# A nanobody and a four-helix bundle, swap by swap

The target is a four-helix bundle protein from Acidobacteriota, and the sequence shown may be one domain of it. The site brings together its N-terminal stretch, a loop between helices and its C-terminal helix.

Target sequence: MMSENPIVSKSFAFALRTVKLCRILADEHKEYTLSRELLSSGTNIGRYVKAAVSGESRESFVQNMGKALQQADITEYWLQLISFAQLLNENEYESIERDRKEIAKMLTNIVKTSRGKL

Starting nanobody: QVQLVESGGGMVQPGGSLRLSCAASGFTSNALMMSWVRRAPGKGPEWVSVIFAISGGTSYADSVEGRFTISRDNAKNTLYLQMNSLKPEDTALYYCAREDFDEDGDARVYWGQGTQVTVSS

Backbone model:
């Protein structure tokens, strides 16, 4: 029995976590601007992973995984800014940043491997 | 432990057909993509065909499009390359390649040992 590829499942789980965090920012902190940016970048990681695995060419796969990695890097920027602005406590920041970092490492390895010449 | 094993190579006359197989074992999740790569005598490696596990999408090198068909059998965990209308320039060592993650979560390309295809009179 084959399970879903780890990058697909982990990026979806991270997107869900991002949705939940952004709901808290909006509802509890009345912060709508930064939460919108975090929501976009954090959920787009999984969106581009899905596009990559649903494509029909090596070029499309590499391009979409690269876009997912860019979104993972952008998400780091927003998480750091939100944490520095004291809208996210240190424990919550470290927890979600740990998940983001794992995904970014996976995406980096995928892009490096997929761009490798024979 | 994971493994890819190619089979089905051999000697065939021009215009003939062969079907290559690549049996996969030990993998616990869907591949990112599976490919056939060939190395002809005196030449570097060339991507021949790729199939994506989720979409079922395929693509082919220009030199083989219309003659070769990549496919898979999920029940047997086996990748195939149907090679029709073979030409002498198709002579090469054919490898199965699988892009996936290892147990530690690192992306890797897994390779078989190759199966020889020789097209000559």
């Amino acid at each position: 029995m084959m399970s879903e590829n780890p990058i697909v499942s982990k990026s979806f789980a991270f997107a869900l976590r991002t949705v939940k965090l952004c709901r808290i920012l909006a509802d509890e902190h009345k912060e709508y601007t930064l939460s919108r940016e975090l929501l976009s970048s954090g959920t787009n990681i999984g969106r581009y992973v899905k596009a990559a695995v649903s494509g029909e060419s090596r070029e499309s796969f590499v391009q979409n995984m690269g876009k997912a990695l860019q979104q993972a890097d952008i998400t780091e920027y927003w998480l750091q800014l939100i944490s520095f602005a004291q809208l996210l406590n240190e424990n919550e920041y470290e927890s979600i940043e740990r998940d983001r970092k794992e995904i970014a490492k996976m995406l980096t390895n995928i892009v490096k491997t997929s761009r490798g010449k024979l | 432990q994971v493994q890819l094993v190619e089979s089905g190579g051999g000697m065939v006359q021009p215009g003939g057909s062969l079907r290559l197989s690549c049996a996969a074992s030990g993998f616990t999740s869907n591949a990112l993509m599976m490919s056939w790569v060939r190395r002809a005598p005196g030449k570097g490696p060339e991507w021949v065909s790729v199939i994506f596990a989720i979409s079922g999408g395929t693509s082919y090198a220009d030199s083989v499009e219309g003659r070769f068909t990549i496919s898979r059998d999920n029940a047997k965990n086996t990748l195939y390359l149907q090679m029709n209308s073979l030409k002498p320039e198709d002579t090469a060592l054919y490898y199965c390649a699988r892009e996936d993650f290892d147990e530690d979560g690192d992306a890797r390309v897994y390779w078989g040992q190759g199966t020889q295809v020789t097209v000559s009179s």

Every structure and binding effect here is predicted by computation rather than measured. Numbering runs sequentially along each chain, not by an antibody scheme.

Of the nanobody's binding loops, CDR1 lies along the target's N-terminal stretch, CDR2 meets the loop around target G55, and CDR3 spans the first and last helices. Each variant is built on, and compared with, the best design so far: the current lead.

## CDR3 and the terminal helices

In the V109E variant, recognition of the target is predicted to be poorer. This CDR3 valine only grazes target T113, and with glutamate there the complex cannot be modelled reliably, so contacts offer no explanation. The starting design remains the current lead.

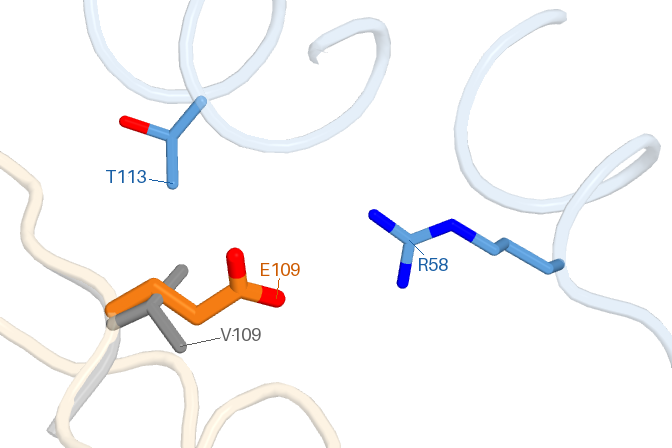
V109E near target R58 and T113, with the old side chain in gray, the new one in orange and target residues in blue. Throughout, dashed lines are the polar contacts of just the one model drawn; the text goes by what most predictions agree on, which may be fewer bonds.

For the G105L variant, predicted affinity rises sharply. The CDR3 glycine only brushes target M106, whereas leucine rests against P6, K10, E102 and M106. It probably fills a patch formed by proline, methionine and the carbon stems of the charged residues. That apparently outweighs the loss of CDR3 hydrogen bonds to target N109 and T113. G105L is carried forward.

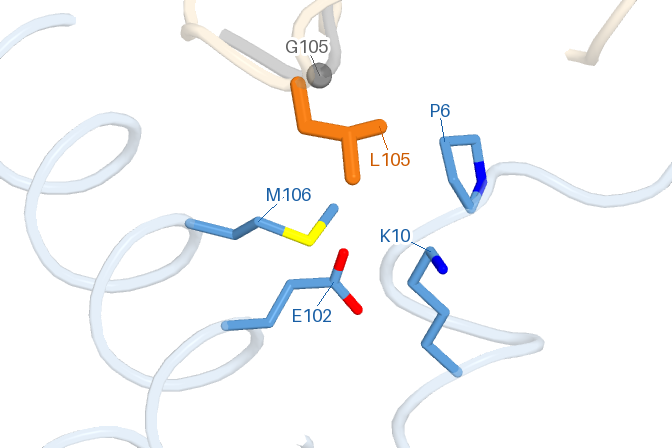
G105L with target P6, K10, E102 and M106.

## The N-terminal stretch and the loop between helices

The N30S variant's affinity is estimated to be lower than the current lead's. In CDR1, both asparagine and serine use their backbone to hydrogen-bond with target S3 and N5, so the contacts don't explain the drop. Asparagine stays.

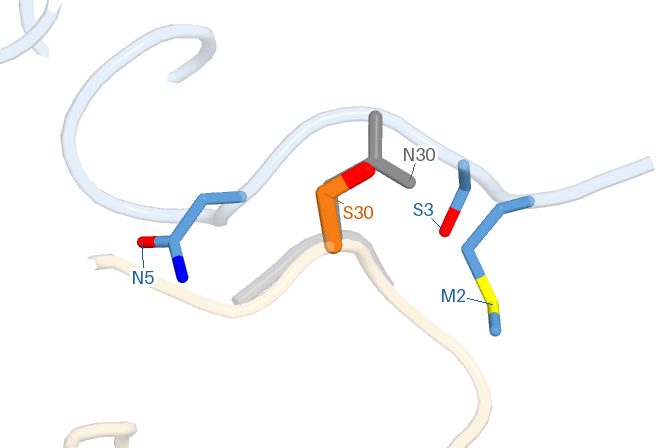
N30S with target M2, S3 and N5.

Here's my read on the S59R prediction: probably a large loss in affinity. The CDR2 serine sits at the edge of target E56 and S57. Arginine leans on S57, but the nanobody's framework residues P45 and W47 lose contact with target L118 and R58, respectively. The long side chain may nudge the whole nanobody out of position, and the swap is dropped.

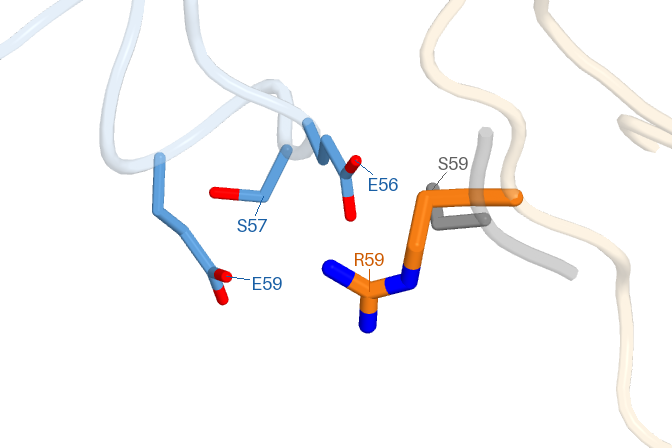
S59R with target E56, S57 and E59.

In the D100E variant, modelled recognition is poorer. The CDR3 aspartate hydrogen-bonds to target N5, while glutamate, one carbon longer, finds no stable partner. Other nanobody residues pick up contacts with target N5 and P6, but CDR1 loses its backbone bonds to S3. With charge unchanged, reach seems to be what matters. Aspartate stays.

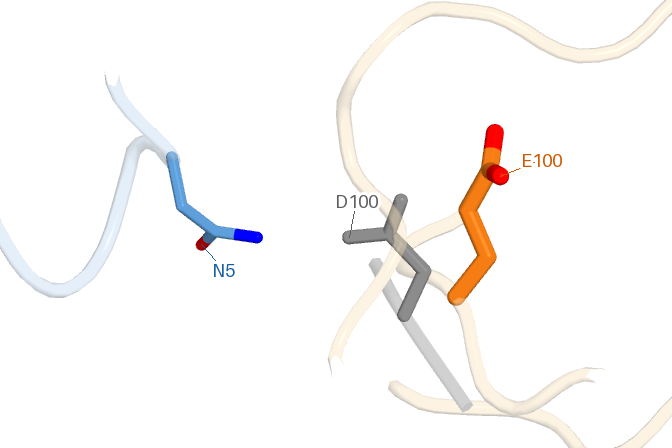
D100E with target N5.

For G57H/R108N, expected affinity falls relative to the current lead. In CDR2, histidine lies against target E56, which glycine only skims. In CDR3, position 108 makes glancing contact with target T113 before and after. Neither swap can be blamed alone, and neither is kept.

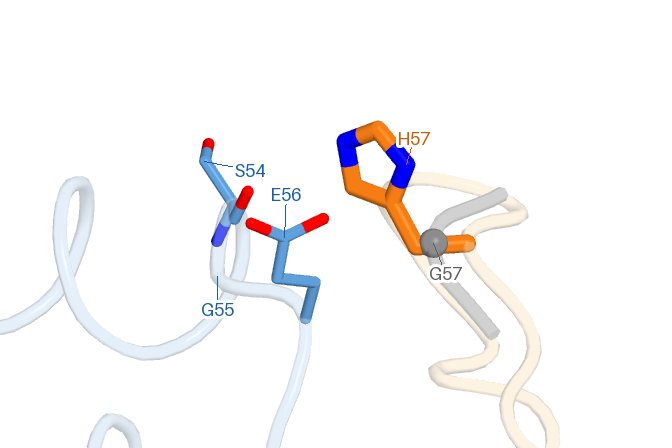
G57H with target S54, G55 and E56.

The S59G variant's affinity is estimated to be lower. Glycine gives up serine's faint contact with target S57. Elsewhere, nanobody S55 loses its hydrogen bond to target G55, and CDR3 loses some packing against target P6 and K10. Serine stays: it outperforms both a larger and a smaller residue, perhaps by steadying CDR2 without crowding it.

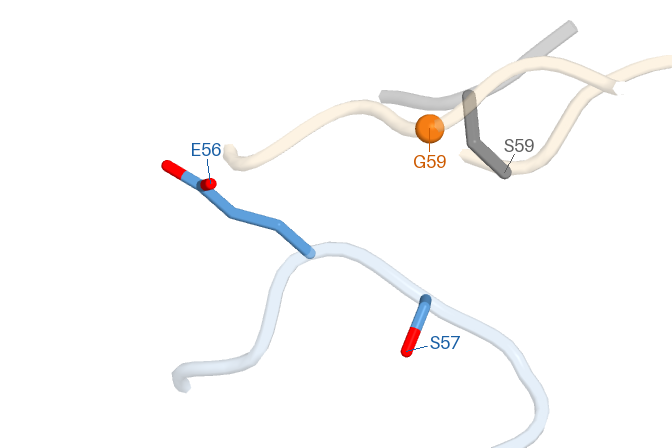
S59G with target E56 and S57.

## Around target R58, F61 and the C-terminal helix

My read on the N30Y/E99W prediction is that it probably loses a lot of affinity. Tyrosine keeps position 30's backbone bonds and adds contact with target M2. In the current lead, CDR3's E99 forms a salt bridge with target R58 and hydrogen-bonds to S114. Tryptophan trades these for packing against target T113, S114 and L118. The lost polar bonds are a plausible cause, though the swaps aren't separated. Both are discarded.

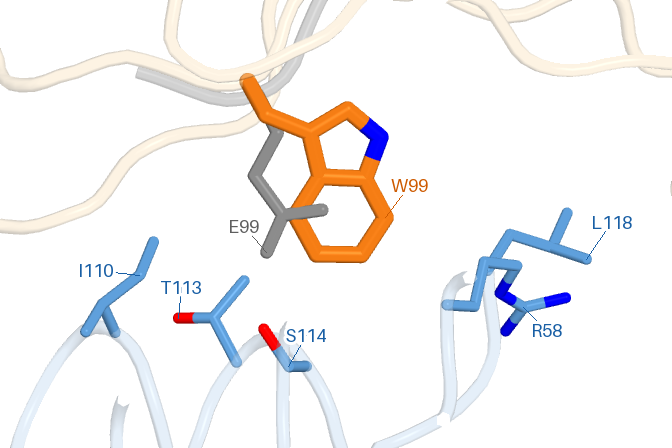
E99W with target R58, I110, T113, S114 and L118.

In the M33Y variant, predicted recognition is much poorer. The CDR1 methionine lies against target R58 and F61, while tyrosine touches F61 and L118. Nanobody E99 gains a hydrogen bond to target T113 but loses its R58 salt bridge, and nanobody D100 lets go of target N5. The bulky ring probably disturbs these polar pairings, so it is not kept.

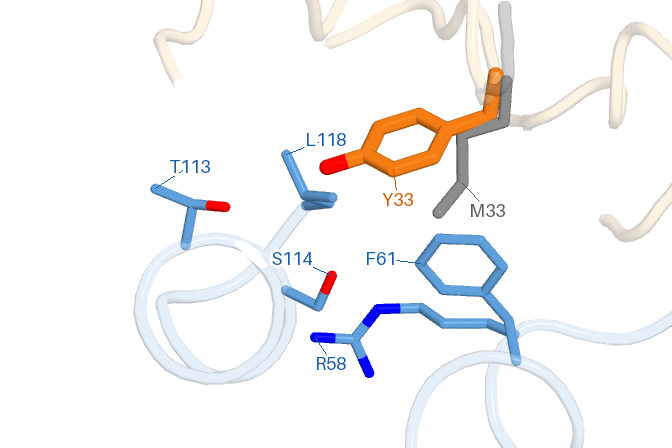
M33Y with target R58, F61, T113, S114 and L118.

For N30R/M33I, computed affinity rises. Arginine preserves the backbone bonds to target S3 and N5 and adds a salt bridge to the acidic E4. Isoleucine keeps contact with target F61 but leaves R58, which nanobody F52 now touches. Nanobody S55 also gains a backbone bond to target V53. Charge pairing, a better hydrophobic fit or both could be responsible. This variant becomes the current lead.

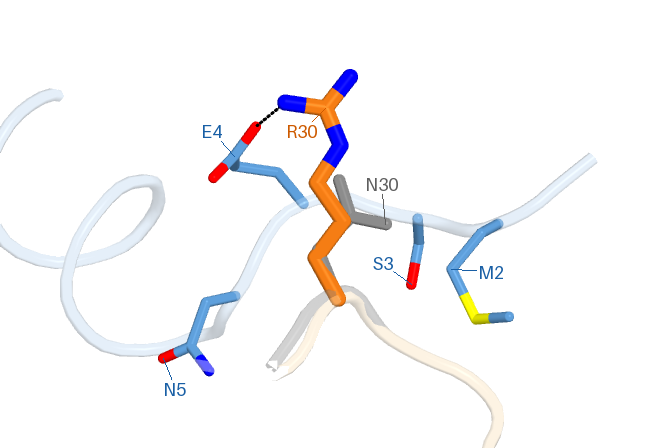
N30R with target M2, S3, E4 and N5.

The I33Y variant's affinity is estimated to be far below that of the new lead. Tyrosine retains contact with target F61 and reaches S114, while nanobody E99 loses its bonds to target R58 and S114. Tyrosine here again costs the salt bridge, which supports the idea that the ring crowds its neighbour. Isoleucine stays.

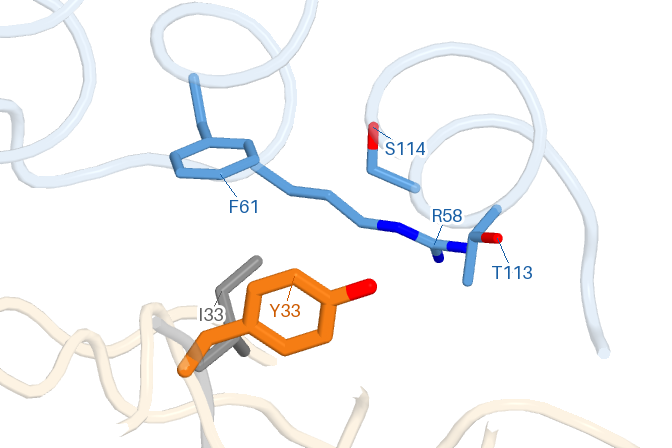
I33Y with target R58, F61, T113 and S114.

I read the L32S/A107Q prediction as a probable large loss in affinity. CDR1's L32 nestles among target residues including N5, F61 and I110, and CDR3's A107 sits against target N109 and I110. Serine removes hydrophobic bulk, and glutamine adds polar bulk where space may be tight. With no reliable model of this complex, either explanation is tentative. Neither swap is kept.

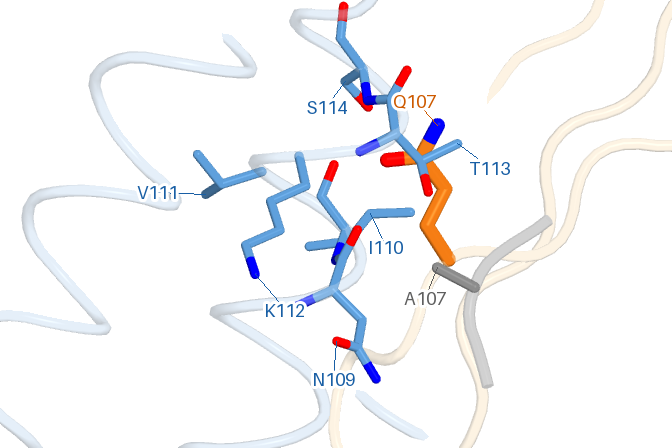
A107Q, laid onto the earlier design's pose, with target residues N109 through S114.

## CDR2's turn and the contacts of CDR1 and CDR3

In the S55G variant, recognition is predicted to be better. Glycine gives up serine's contact with target S54 and its hydrogen bond to target G55, but keeps the backbone bond to V53. Nanobody V50 also gains contact with target R58. Glycine's flexible backbone may let the CDR2 turn settle more comfortably. S55G joins the current lead.

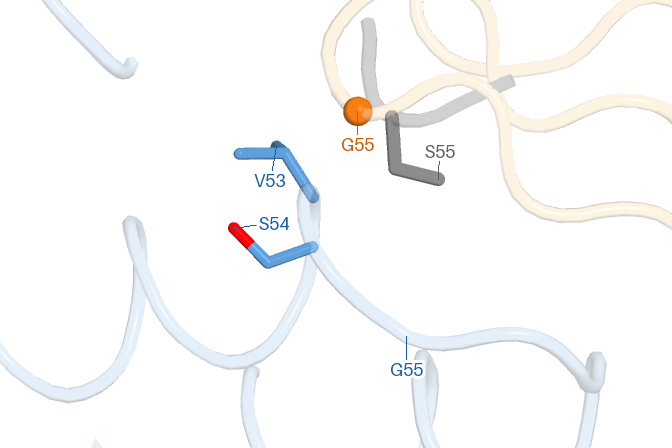
S55G with target V53, S54 and G55.

For G57L, modelled affinity falls steeply. Leucine presses against target G55 and E56, which glycine hardly reaches. Meanwhile, nanobody R30, L32 and V50 lose packing against target E4, I7 and R58, respectively. Extra bulk here may shift the rest of the interface, and glycine stays.

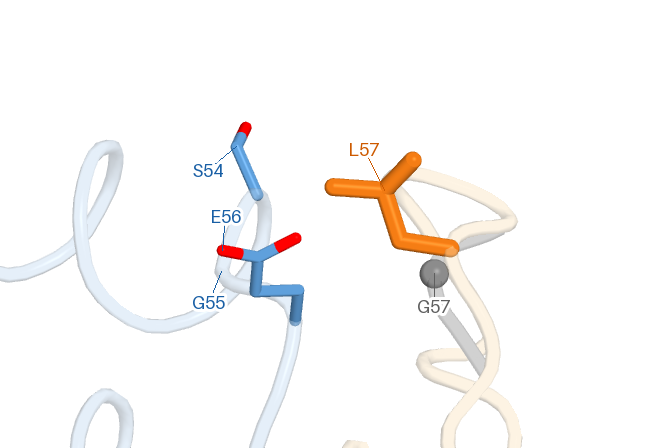
G57L with target S54, G55 and E56.

The S29G/R30A variant's affinity is estimated to be much lower than the current lead's. Position 29 only skims the target's N-terminal stretch either way. Alanine keeps position 30's backbone bonds and touches target M2, but loses the E4 salt bridge, and nanobody T28 no longer bonds to target S3. Lost charge pairing and a floppier CDR1 could each contribute. The pair is dropped.

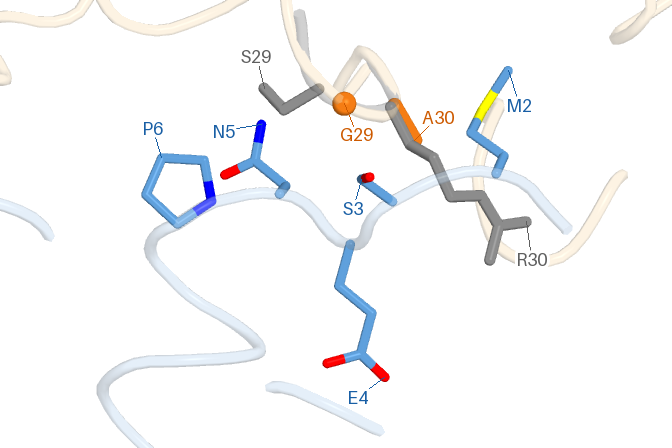
S29G/R30A with target M2, S3, E4, N5 and P6.

My read on the G57D prediction: probably a large loss in affinity. Like leucine, aspartate makes closer contact with target G55 and E56, while nanobody L32 loses target I7. Repulsion from target E56 may contribute, but uncharged leucine also fares badly, suggesting a need for glycine's small size or backbone freedom. The current lead is unchanged.

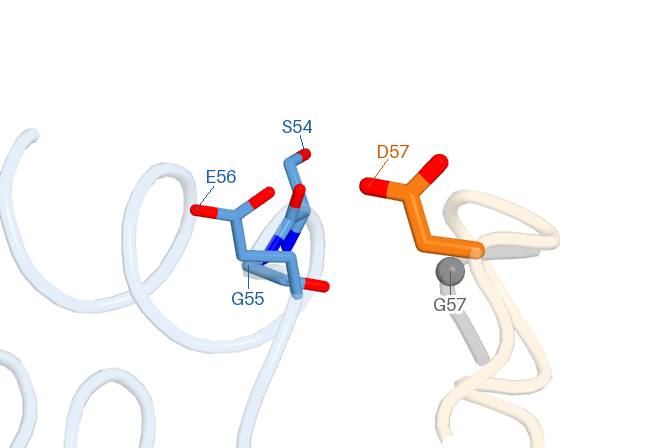
G57D with target S54, G55 and E56.

In the F52D/G55Y variant, computed recognition is far poorer. Nanobody F52 spreads its ring across target E56, S57, R58 and F61, and nanobody G55 bonds to the backbone of target V53. The variant yields no trustworthy binding arrangement. Losing the ring and crowding the turn are both plausible causes, and neither swap is kept.

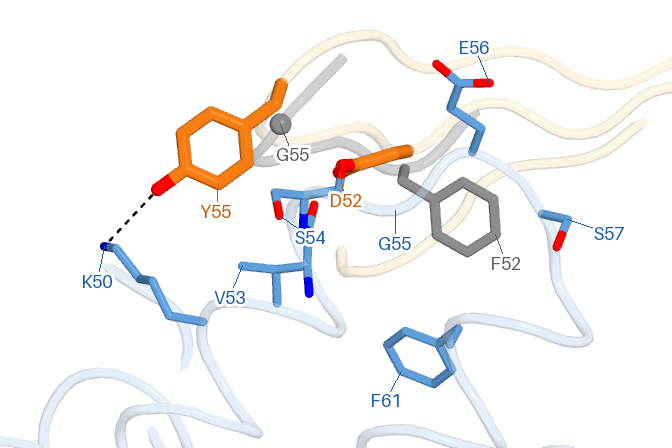
F52D/G55Y with target K50, V53 through S57, and F61.

For I33T/E99N, predicted affinity falls sharply. Threonine offers less hydrophobic surface where isoleucine meets target F61, and neutral asparagine cannot reproduce glutamate's salt bridge to target R58. The modelled complex is too uncertain to show new contacts, and the swaps' effects can't be separated. Both are discarded.

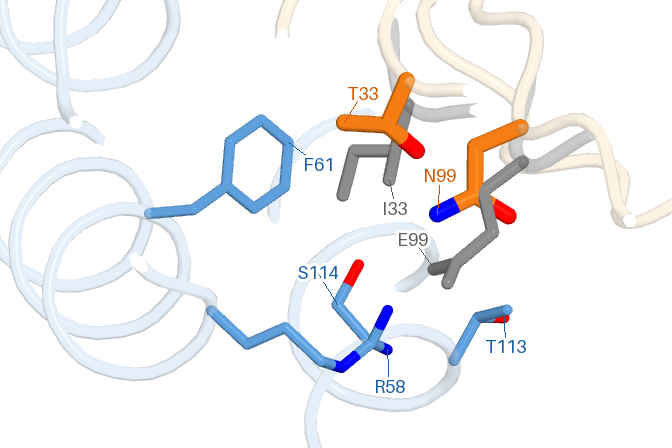
I33T/E99N, laid onto the earlier design's pose, with target R58, F61, T113 and S114.

## The whole interface

The best design overall is N30R/M33I/S55G/G105L. It has a confidently modelled interface and is predicted to bind far better than the start.

Final sequence: QVQLVESGGGMVQPGGSLRLSCAASGFTSRALIMSWVRRAPGKGPEWVSVIFAIGGGTSYADSVEGRFTISRDNAKNTLYLQMNSLKPEDTALYYCAREDFDEDLDARVYWGQGTQVTVSS

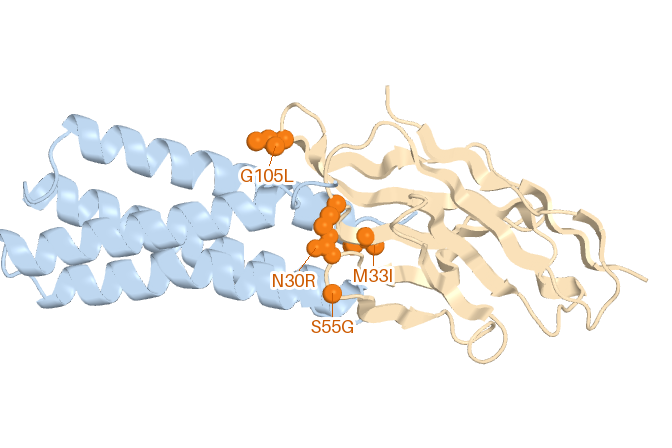
The final complex, with the target in pale blue, the nanobody in pale orange and side chains that differ from the start as orange spheres.

The predictions favor a binder with hydrophobic side chains against the target's helices. Leucine at binder position 105, facing target P6 and M106, is the largest gain from a single swap. Binder L32, F101 and A107 gather around target I110, while binder I33 and F52 meet target F61. Framework residues V37, P45, W47 and W111 cradle target L118.

They also favor precisely placed polar groups: binder E99 for target R58 and S114, a short aspartate at 100 for target N5, and a CDR1 backbone paired with target S3. Arginine at binder position 30 complements target E4, though its gain is seen only alongside M33I.

Beside the target's loop, the predictions favor small CDR2 residues, with glycine at 55 and 57 and serine at 59. They argue against tyrosine at binder position 33, arginine at 59 and glutamate at 100 or 109, and against added bulk that wins a local contact while loosening the rest of the interface.